# Edits to a minibinder against Flavobacterium aspartate kinase

The target is aspartate kinase from Flavobacterium, possibly a single domain of it.

Target sequence: MAHFNFSIIEELDFKISYRVSKVLQNLGEITVRSSLTDYTYEISETLLENQSKLMYQIKSNKNLFYTSSRGVNETNIVVSSEVNSIVEECMKTEKLLSKNQNLSSITVKLPHENVSVPGVYYYIFQSLAWEGITIDEVISTSNEFTIIVNENQIDVAFSVIKDLKRIS

Starting binder sequence: GDDEEVREVVLEFRIEAIRIAARLMRQAAEANNDDGSDYSRRRAERIYRKMKQIMGDFFREVEEVLKEILSQ

Folding the sequences together gives this model.
């Protein structure tokens, strides 16, 4: 329950909405990649070496999707499914915890200089939750925001992001 | 305006962000629930952690704007 002056709350809401709308107007390219697989491996003494061999083998294949997140006890690797056999060969001695196929990514280019970029994330997550989207992975850099979803939800997820660009 | 008013507004945004995160975690945990609740749980925990990191800057922005309004 708010104990604030309503005019202060209205001014706050206006200023936040205005900042977010400026970021939404300046959202850049939206890129979709299909046919992705998420591999999760238990971290071991050899994992980084084998992952490095994997990255070296696929580096000449120019348009592949590759991202990796290392946690405390596990690492997940999201790749273009066409290289699944290479991943599985390079990582054959590693303990596979899960393999989730039929994924797609949506990447949005963000305006680097706008202070309200975090406000855009808030509305994206709110909209994804509202639409019942199952998120496999979230990747955020200073210039890009990427979500990984199941391929059967890609159209809805894309619409969520695209509709945010129209709201201003 | 004092710092207490700023904290209450920021708290409201934190509560809503927690609700959004909880809903997304539930959706992630329920998807692919064929046998390995362990995979769905690990995915949900990973998503929560990343959302928490990403959303933190938004709360600071709200606090800064509110302080500006209150200092007029």

Every structure, and every gain, loss or lack of change in binding, is a computed estimate rather than a measurement.

## 1. Mutant R23N, R43M, L66F

The binder bearing R23N, R43M and L66F is predicted to underperform the starting design, which remains the working design. Originally, binder R23 hydrogen-bonds to the backbone of target A129, binder R43 forms a salt bridge with target D136, and binder L66 rests on target L12. The mutant has no reliable pose. Asparagine shortens the reach and methionine removes a charge, but no single edit can be blamed.

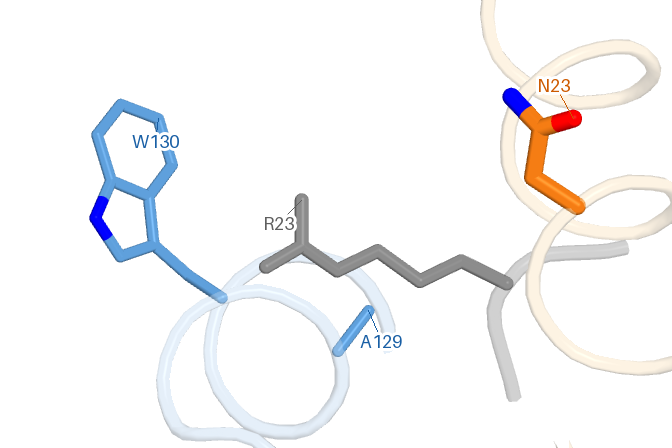
R23N overlaid on the earlier pose near target A129 and W130, with the old side chain gray, the new one orange and target residues blue. The close-ups each come from a single predicted structure, whose polar contacts are dashed; the description keeps to bonds found in a majority of the models.

## 2. Mutant Q27E

Following Q27E, the binder is expected to bind less tightly, so the edit is dropped. Q27, in the binder's first helix, lies against target G132 and hydrogen-bonds to the backbone of target I133. The mutant cannot be placed with confidence. Glutamate keeps the shape of glutamine but cannot donate a hydrogen bond, and its charge may be unwelcome beside this loop.

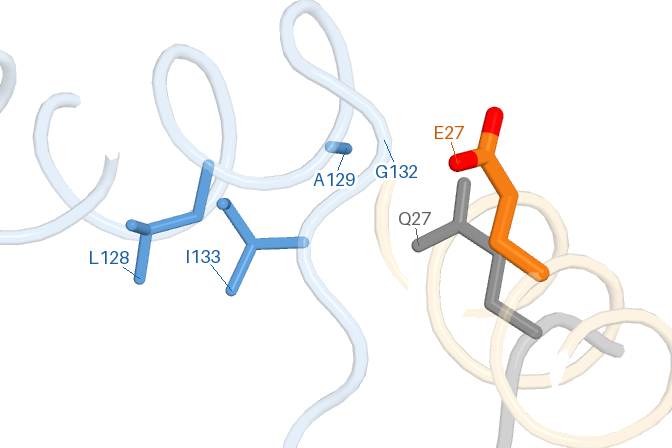
Q27E beside target L128, A129, G132 and I133.

## 3. Mutant I54L

I54L pushes predicted binding sharply upward, and this mutant becomes the working design. In the binder's second helix, leucine meets target Y121, F125 and S140, just as isoleucine does. Elsewhere, binder A17, I47 and M55 gain contacts with target Y122, D136 and Y121, respectively. Binder R46 loses its hydrogen bond to the target D136 backbone, and binder E61 no longer leans on target S116. Leucine branches farther from the backbone and suits helices better, which may let it settle more comfortably against the aromatic rings.

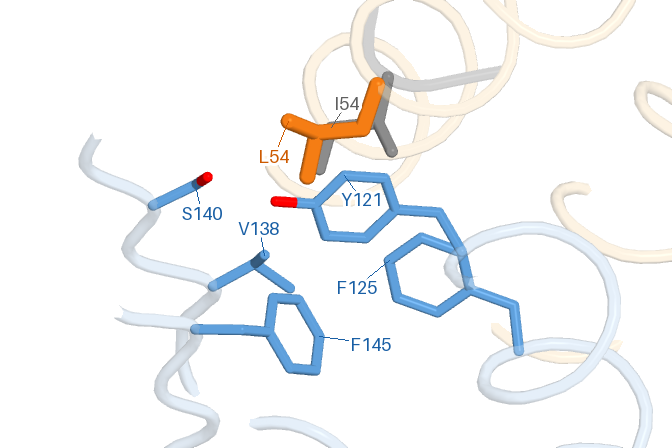
I54L among target Y121, F125, V138, S140 and F145.

## 4. Mutant D2N, E5L, L24H

For D2N, E5L and L24H together, the prediction is that binding worsens greatly, and none is kept. All lie in the binder's first helix, where D2 has no stable partner, E5 touches target F4, and L24 nestles among target F125, L128, A129 and I135. The mutant's placement is uncertain. Disturbing that nonpolar cluster is a plausible cause, though this mutant cannot separate the edits.

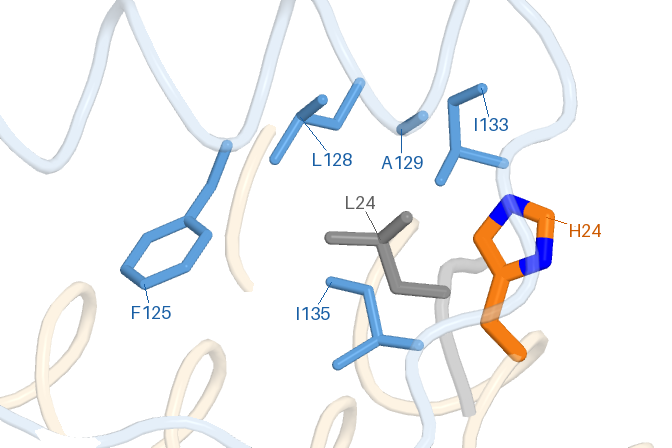
L24H overlaid on the earlier pose near target F125, L128, A129 and I135.

## 5. Mutant V9A

With V9A included, the binder is predicted to fall behind the working design, so valine stays. Binder V9 sits against target F4, whereas alanine only grazes target I9 and L12. Binder E5 and V62 pick up target I8 and I16, respectively, while binder I47 loses target D136. The smaller side chain probably leaves the F4 ring less well covered.

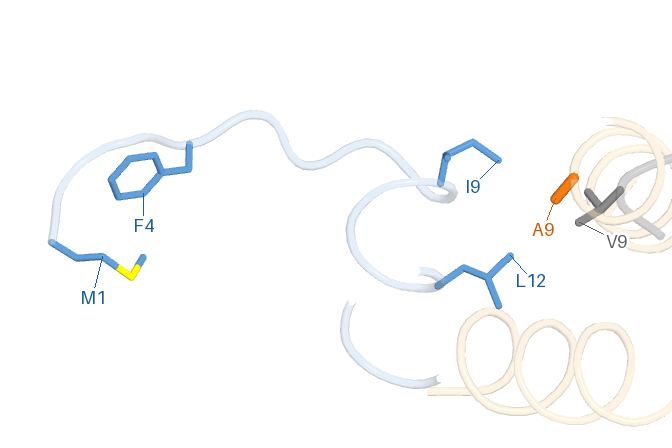
V9A near target M1, F4, I9 and L12.

## 6. Mutant L24H

The binder bearing L24H alone is predicted to perform far below the working design, and the edit is not adopted. Binder L24 fits among target F125, L128, A129 and I135, while the histidine mutant yields no dependable pose. A polar ring in nonpolar surroundings generally needs a hydrogen-bond partner, which it may fail to find in this particular design.

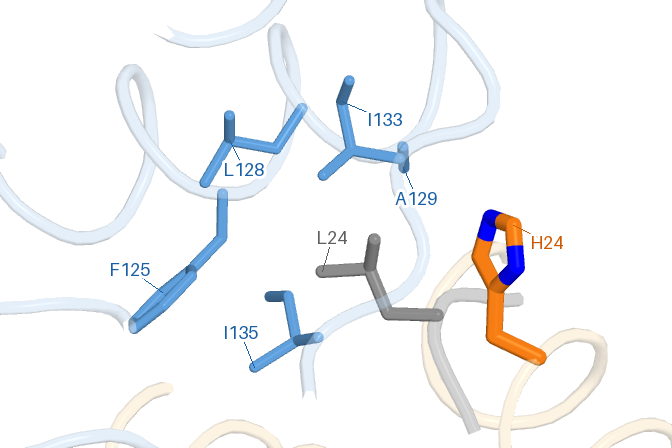
L24H overlaid on the earlier pose beside target F125, L128, A129, I133 and I135.

## 7. Mutant E61F

Following E61F, the binder is expected to bind much less tightly, and glutamate is retained. Binder E61 rests on target P118 in the working design, and in the starting design it pairs with target R19 and hydrogen-bonds to target S116. No trustworthy pose emerges for the mutant. Phenylalanine can make neither polar interaction, and its bulk may crowd the target loop.

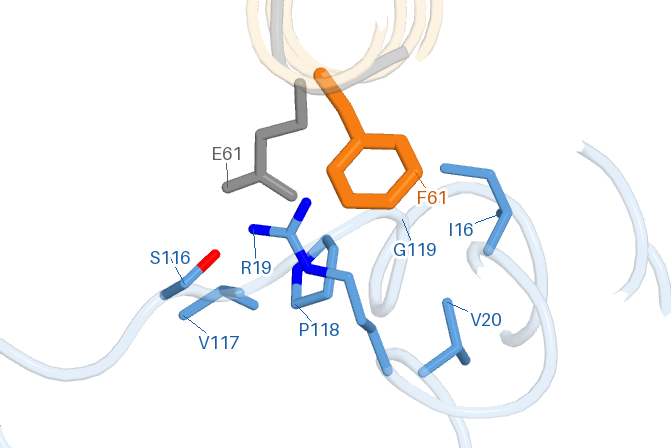
E61F overlaid on the earlier pose near target R19, S116, P118 and G119.

## 8. Mutant L24F

L24F pushes predicted binding downward and is set aside. Phenylalanine keeps the leucine's contacts with target F125, L128, A129 and I135. However, binder A17 loses target Y122, binder I47 loses target D136, and binder Q27 loses its hydrogen bond to the target I133 backbone. The larger ring may prop the binder slightly away from the surface.

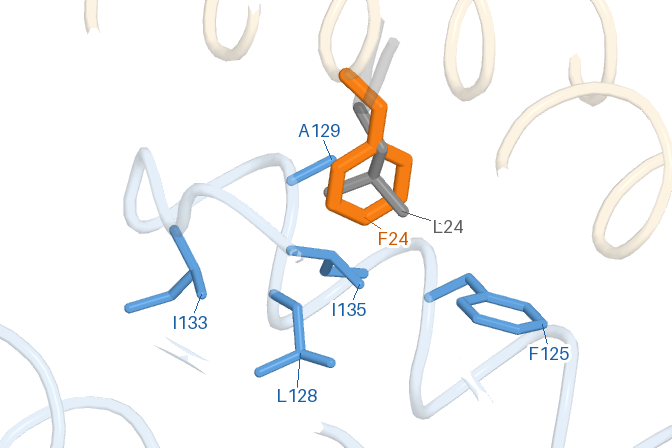
L24F among target F125, L128, A129 and I135.

## 9. Mutant E5Y, E8L, E61K

For E5Y, E8L and E61K, the computed consequence is much poorer binding, leaving the working design unchanged. Binder E5, E8 and E61 touch target F4, M1 and P118, respectively, and the mutant's position is unresolved. Three negative charges disappear, and the new lysine could repel target R19, but the individual contributions are unknown.

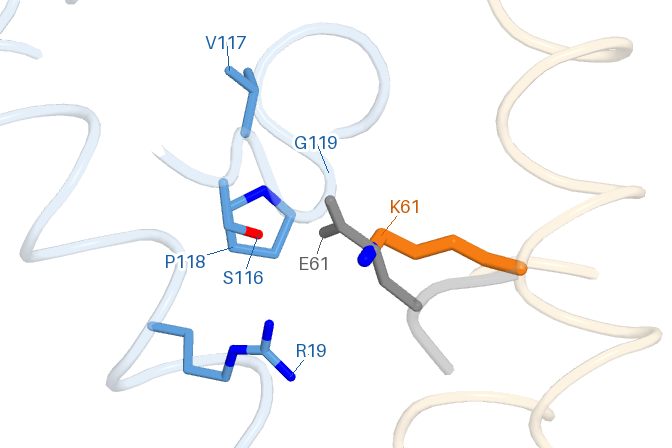
E61K overlaid on the earlier pose near target R19, S116 and P118.

## 10. Mutant V65E

As long as V65E is included, the binder is predicted to trail the working design badly, so the edit is rejected. V65, in the binder's second helix, lies against target L12, K15, I16 and R19. The mutant has no well-defined pose. Although the lysine and arginine might seem to invite an acid, burying a carboxylate against the leucine and isoleucine probably costs more than ion pairing returns.

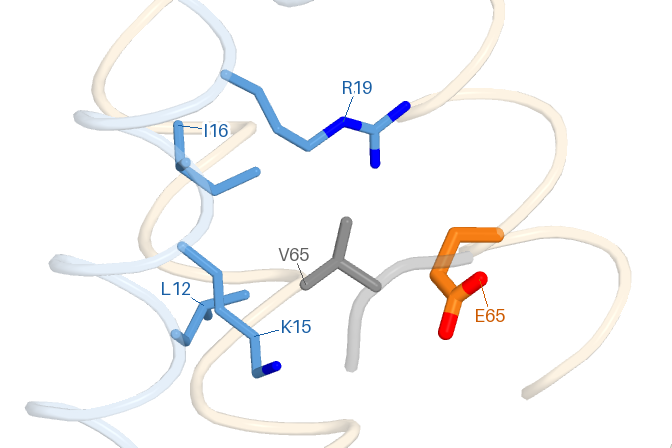
V65E overlaid on the earlier pose beside target L12, K15, I16 and R19.

## 11. Mutant E16A, E30R, E61F

The binder bearing E16A, E30R and E61F is predicted to fare far worse than the working design and is discarded. Binder E16 contacts target Y122, binder E30 has no lasting contact, and binder E61 touches target P118. The mutant cannot be positioned reliably. E61F is highly unfavorable alone, so it could account for the decline without either companion.

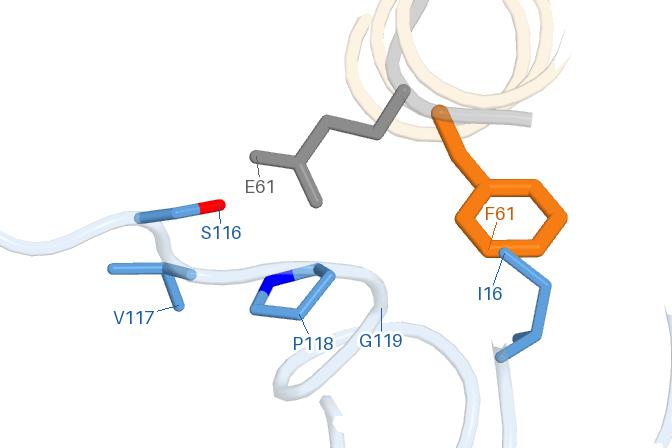
E61F overlaid on the earlier pose near target I16, S116, P118 and G119.

## 12. Mutant I47Y

Following I47Y, binding is expected to weaken greatly, and isoleucine stays. Binder I47 lies along target I135, D136 and E137, between binder R46 and K50, which engage the same stretch. The mutant gives no credible pose. Tyrosine may be too long for the gap and could displace those neighboring polar contacts.

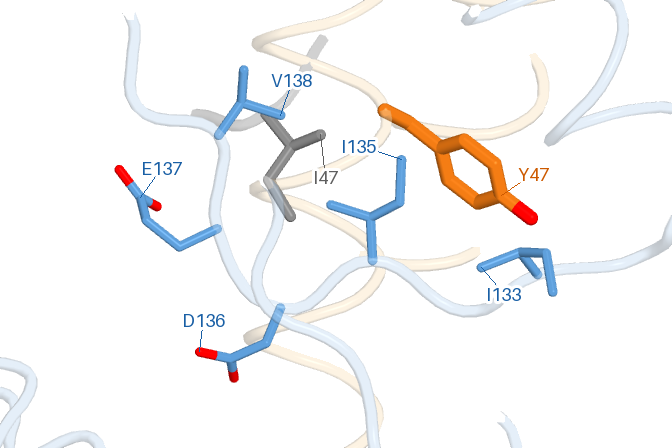
I47Y overlaid on the earlier pose along target I135, D136, E137 and V138.

## 13. Mutant E5I, L54F, F58P

Together, E5I, L54F and F58P drive predicted binding steeply downward, and none is carried forward. Binder E5 touches target F4, binder L54 meets target Y121, F125 and S140, and binder F58 covers target I16, P118, G119 and Y122. The mutant's pose is in doubt. Proline removes a well-packed ring and tends to break helices, making it a likely but unproven cause.

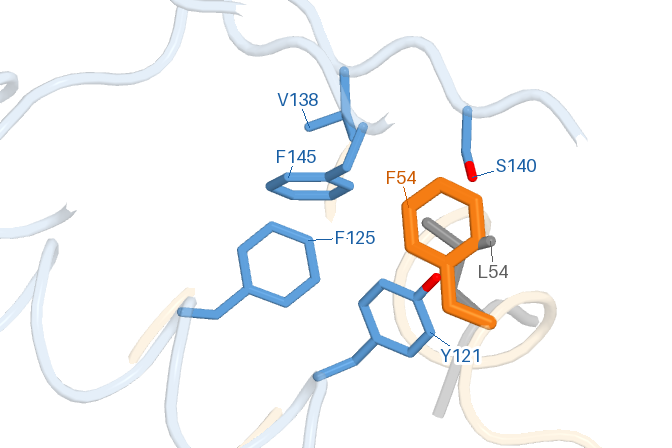
L54F among target Y121, F125, S140 and F145.

## 14. Mutant E16I

With E16I, the prediction is that binding deteriorates markedly, so glutamate is kept. Both side chains at this first-helix position contact target Y122. Binder V62 gains target I16, while binder I47 loses target D136 and binder V65 loses target R19. These modest shifts do not explain so large a decline.

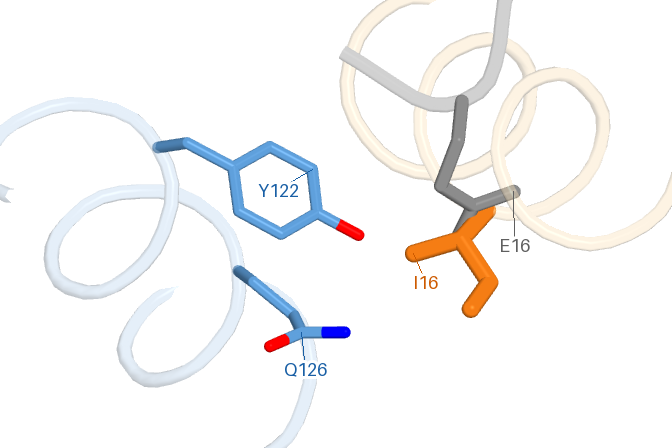
E16I beside target Y122 and Q126.

## 15. Mutant Y39N, R42Y, L54E

Carrying Y39N, R42Y and L54E, the binder is predicted to lag far behind the working design, which stands. Binder Y39 contacts target T40 and S98, whereas asparagine keeps only the serine. Binder R42 forms a salt bridge with target E74, whereas tyrosine merely brushes target L97. Binder E54 still meets target Y121 and F125 and now hydrogen-bonds to target S140. That bond may not repay burying a charge against aromatic rings, though the other edits could also be responsible.

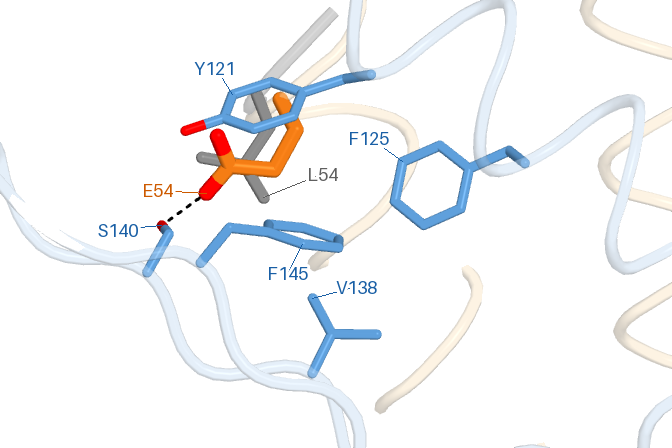
L54E among target Y121, F125, V138 and S140.

## 16. Mutant M51V

The binder bearing M51V is predicted to outperform the working design by a wide margin and replaces it. Methionine and valine at this second-helix position both rest on target F125, and no contacts change elsewhere, so contacts alone do not explain the gain. Shorter, less flexible valine may cover the ring with less crowding and less loss of freedom on binding.

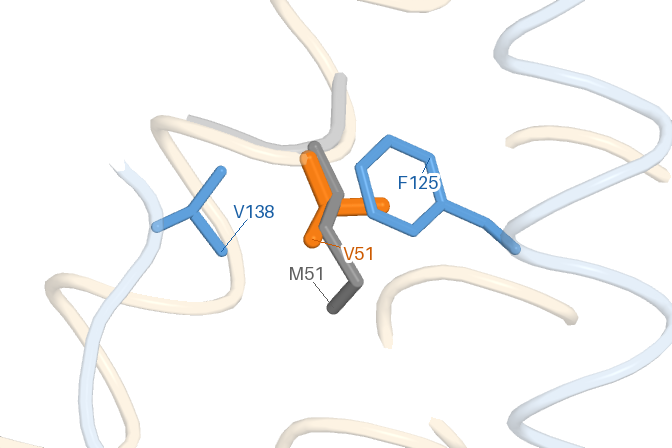
M51V beside target F125 and V138.

## 17. Mutant I18E, L24H, K67D

Following I18E, L24H and K67D, the binder is expected to bind more tightly, and all three enter the working design. Binder positions 18 and 67 have no persistent target contact before or after. Binder H24 keeps the leucine's contacts with target F125, L128, A129 and I135 and adds a hydrogen bond to the F125 backbone. Binder L54 trades target S140 for F145, and binder V62 gains target I16.

L24H alone is strongly unfavorable in mutant 6, so context matters. The valine now at binder position 51 may leave room for histidine to find its partner, or the two new acids may help indirectly. No edit can be credited individually.

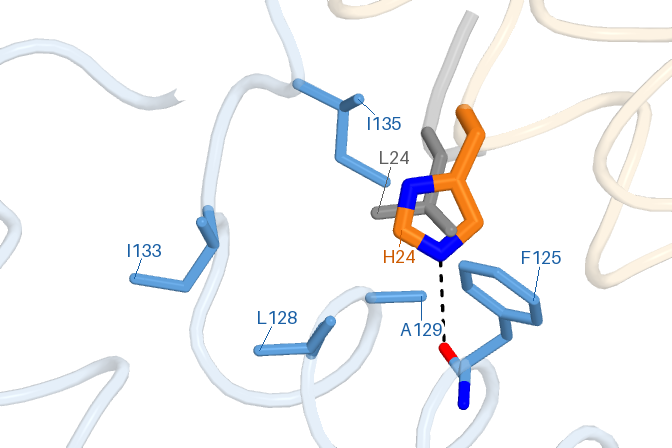
L24H among target F125, L128, A129, I133 and I135.

## 18. Mutant V9M, R46G, E61I

V9M, R46G and E61I together send predicted binding far downward and are not retained. Binder V9 rests on target F4. Binder R46 hydrogen-bonds to target N76 and pairs with target E137, while binder E61 pairs with target R19 and hydrogen-bonds to target S116. The mutant has no convincing pose. Removing both polar anchors and placing flexible glycine in a helix could contribute, but the effects are inseparable here.

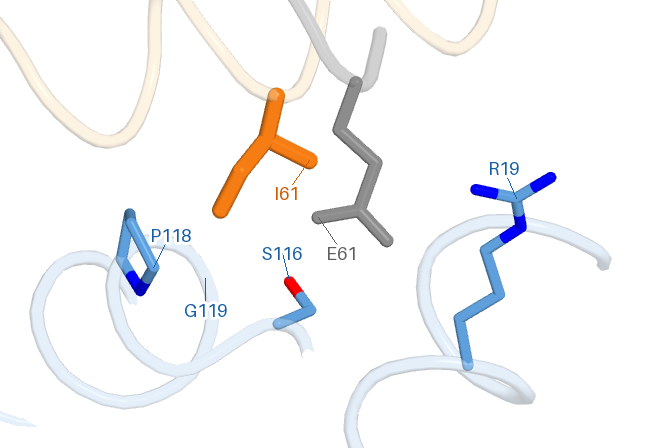
E61I overlaid on the earlier pose near target R19, S116, P118 and G119.

## The final design and what the target favors

The best design overall is mutant 17, which carries I18E, L24H, M51V, I54L and K67D. Its interface is modelled with confidence, and its predicted binding is far better than that of the starting design.

Final binder sequence: GDDEEVREVVLEFRIEAERIAARHMRQAAEANNDDGSDYSRRRAERIYRKVKQLMGDFFREVEEVLDEILSQ

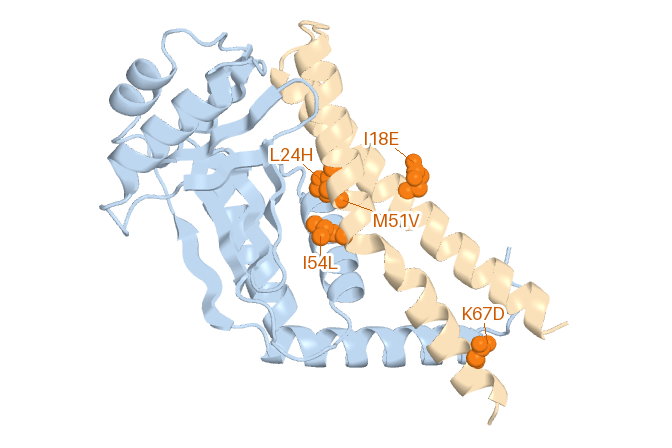
The final complex, with the target pale blue, the binder pale orange and side chains that differ from the start shown as orange spheres.

The predictions favor a closely fitted, mostly nonpolar core over target Y121, Y122 and F125, supplied by binder I20, V51, L54, M55 and F58. Shape appears to matter more than bulk, since the large single-edit gains come from leucine at binder position 54 and valine at 51. Binder position 24 favors leucine over phenylalanine, and histidine does well there only alongside M51V, I18E and K67D, where it hydrogen-bonds to the target backbone. Nonpolar contact continues with binder V9 on target F4, binder I47 on target I135, and binder V62, V65 and I69 around target L12.

At the edges, the models favor complementary polar groups. Binder R42, R43, R46 and K50 face the acidic target residues D38, E74, D136 and E137, and binder E61 and E64 pair with target R19, although most of these are not tested singly. Glutamine at binder position 27 and glutamate at 16 are worth keeping. The predictions argue against acids at binder positions 27 and 65, aromatic rings at 47 and 61, isoleucine at 16, and trimming position 9 to alanine.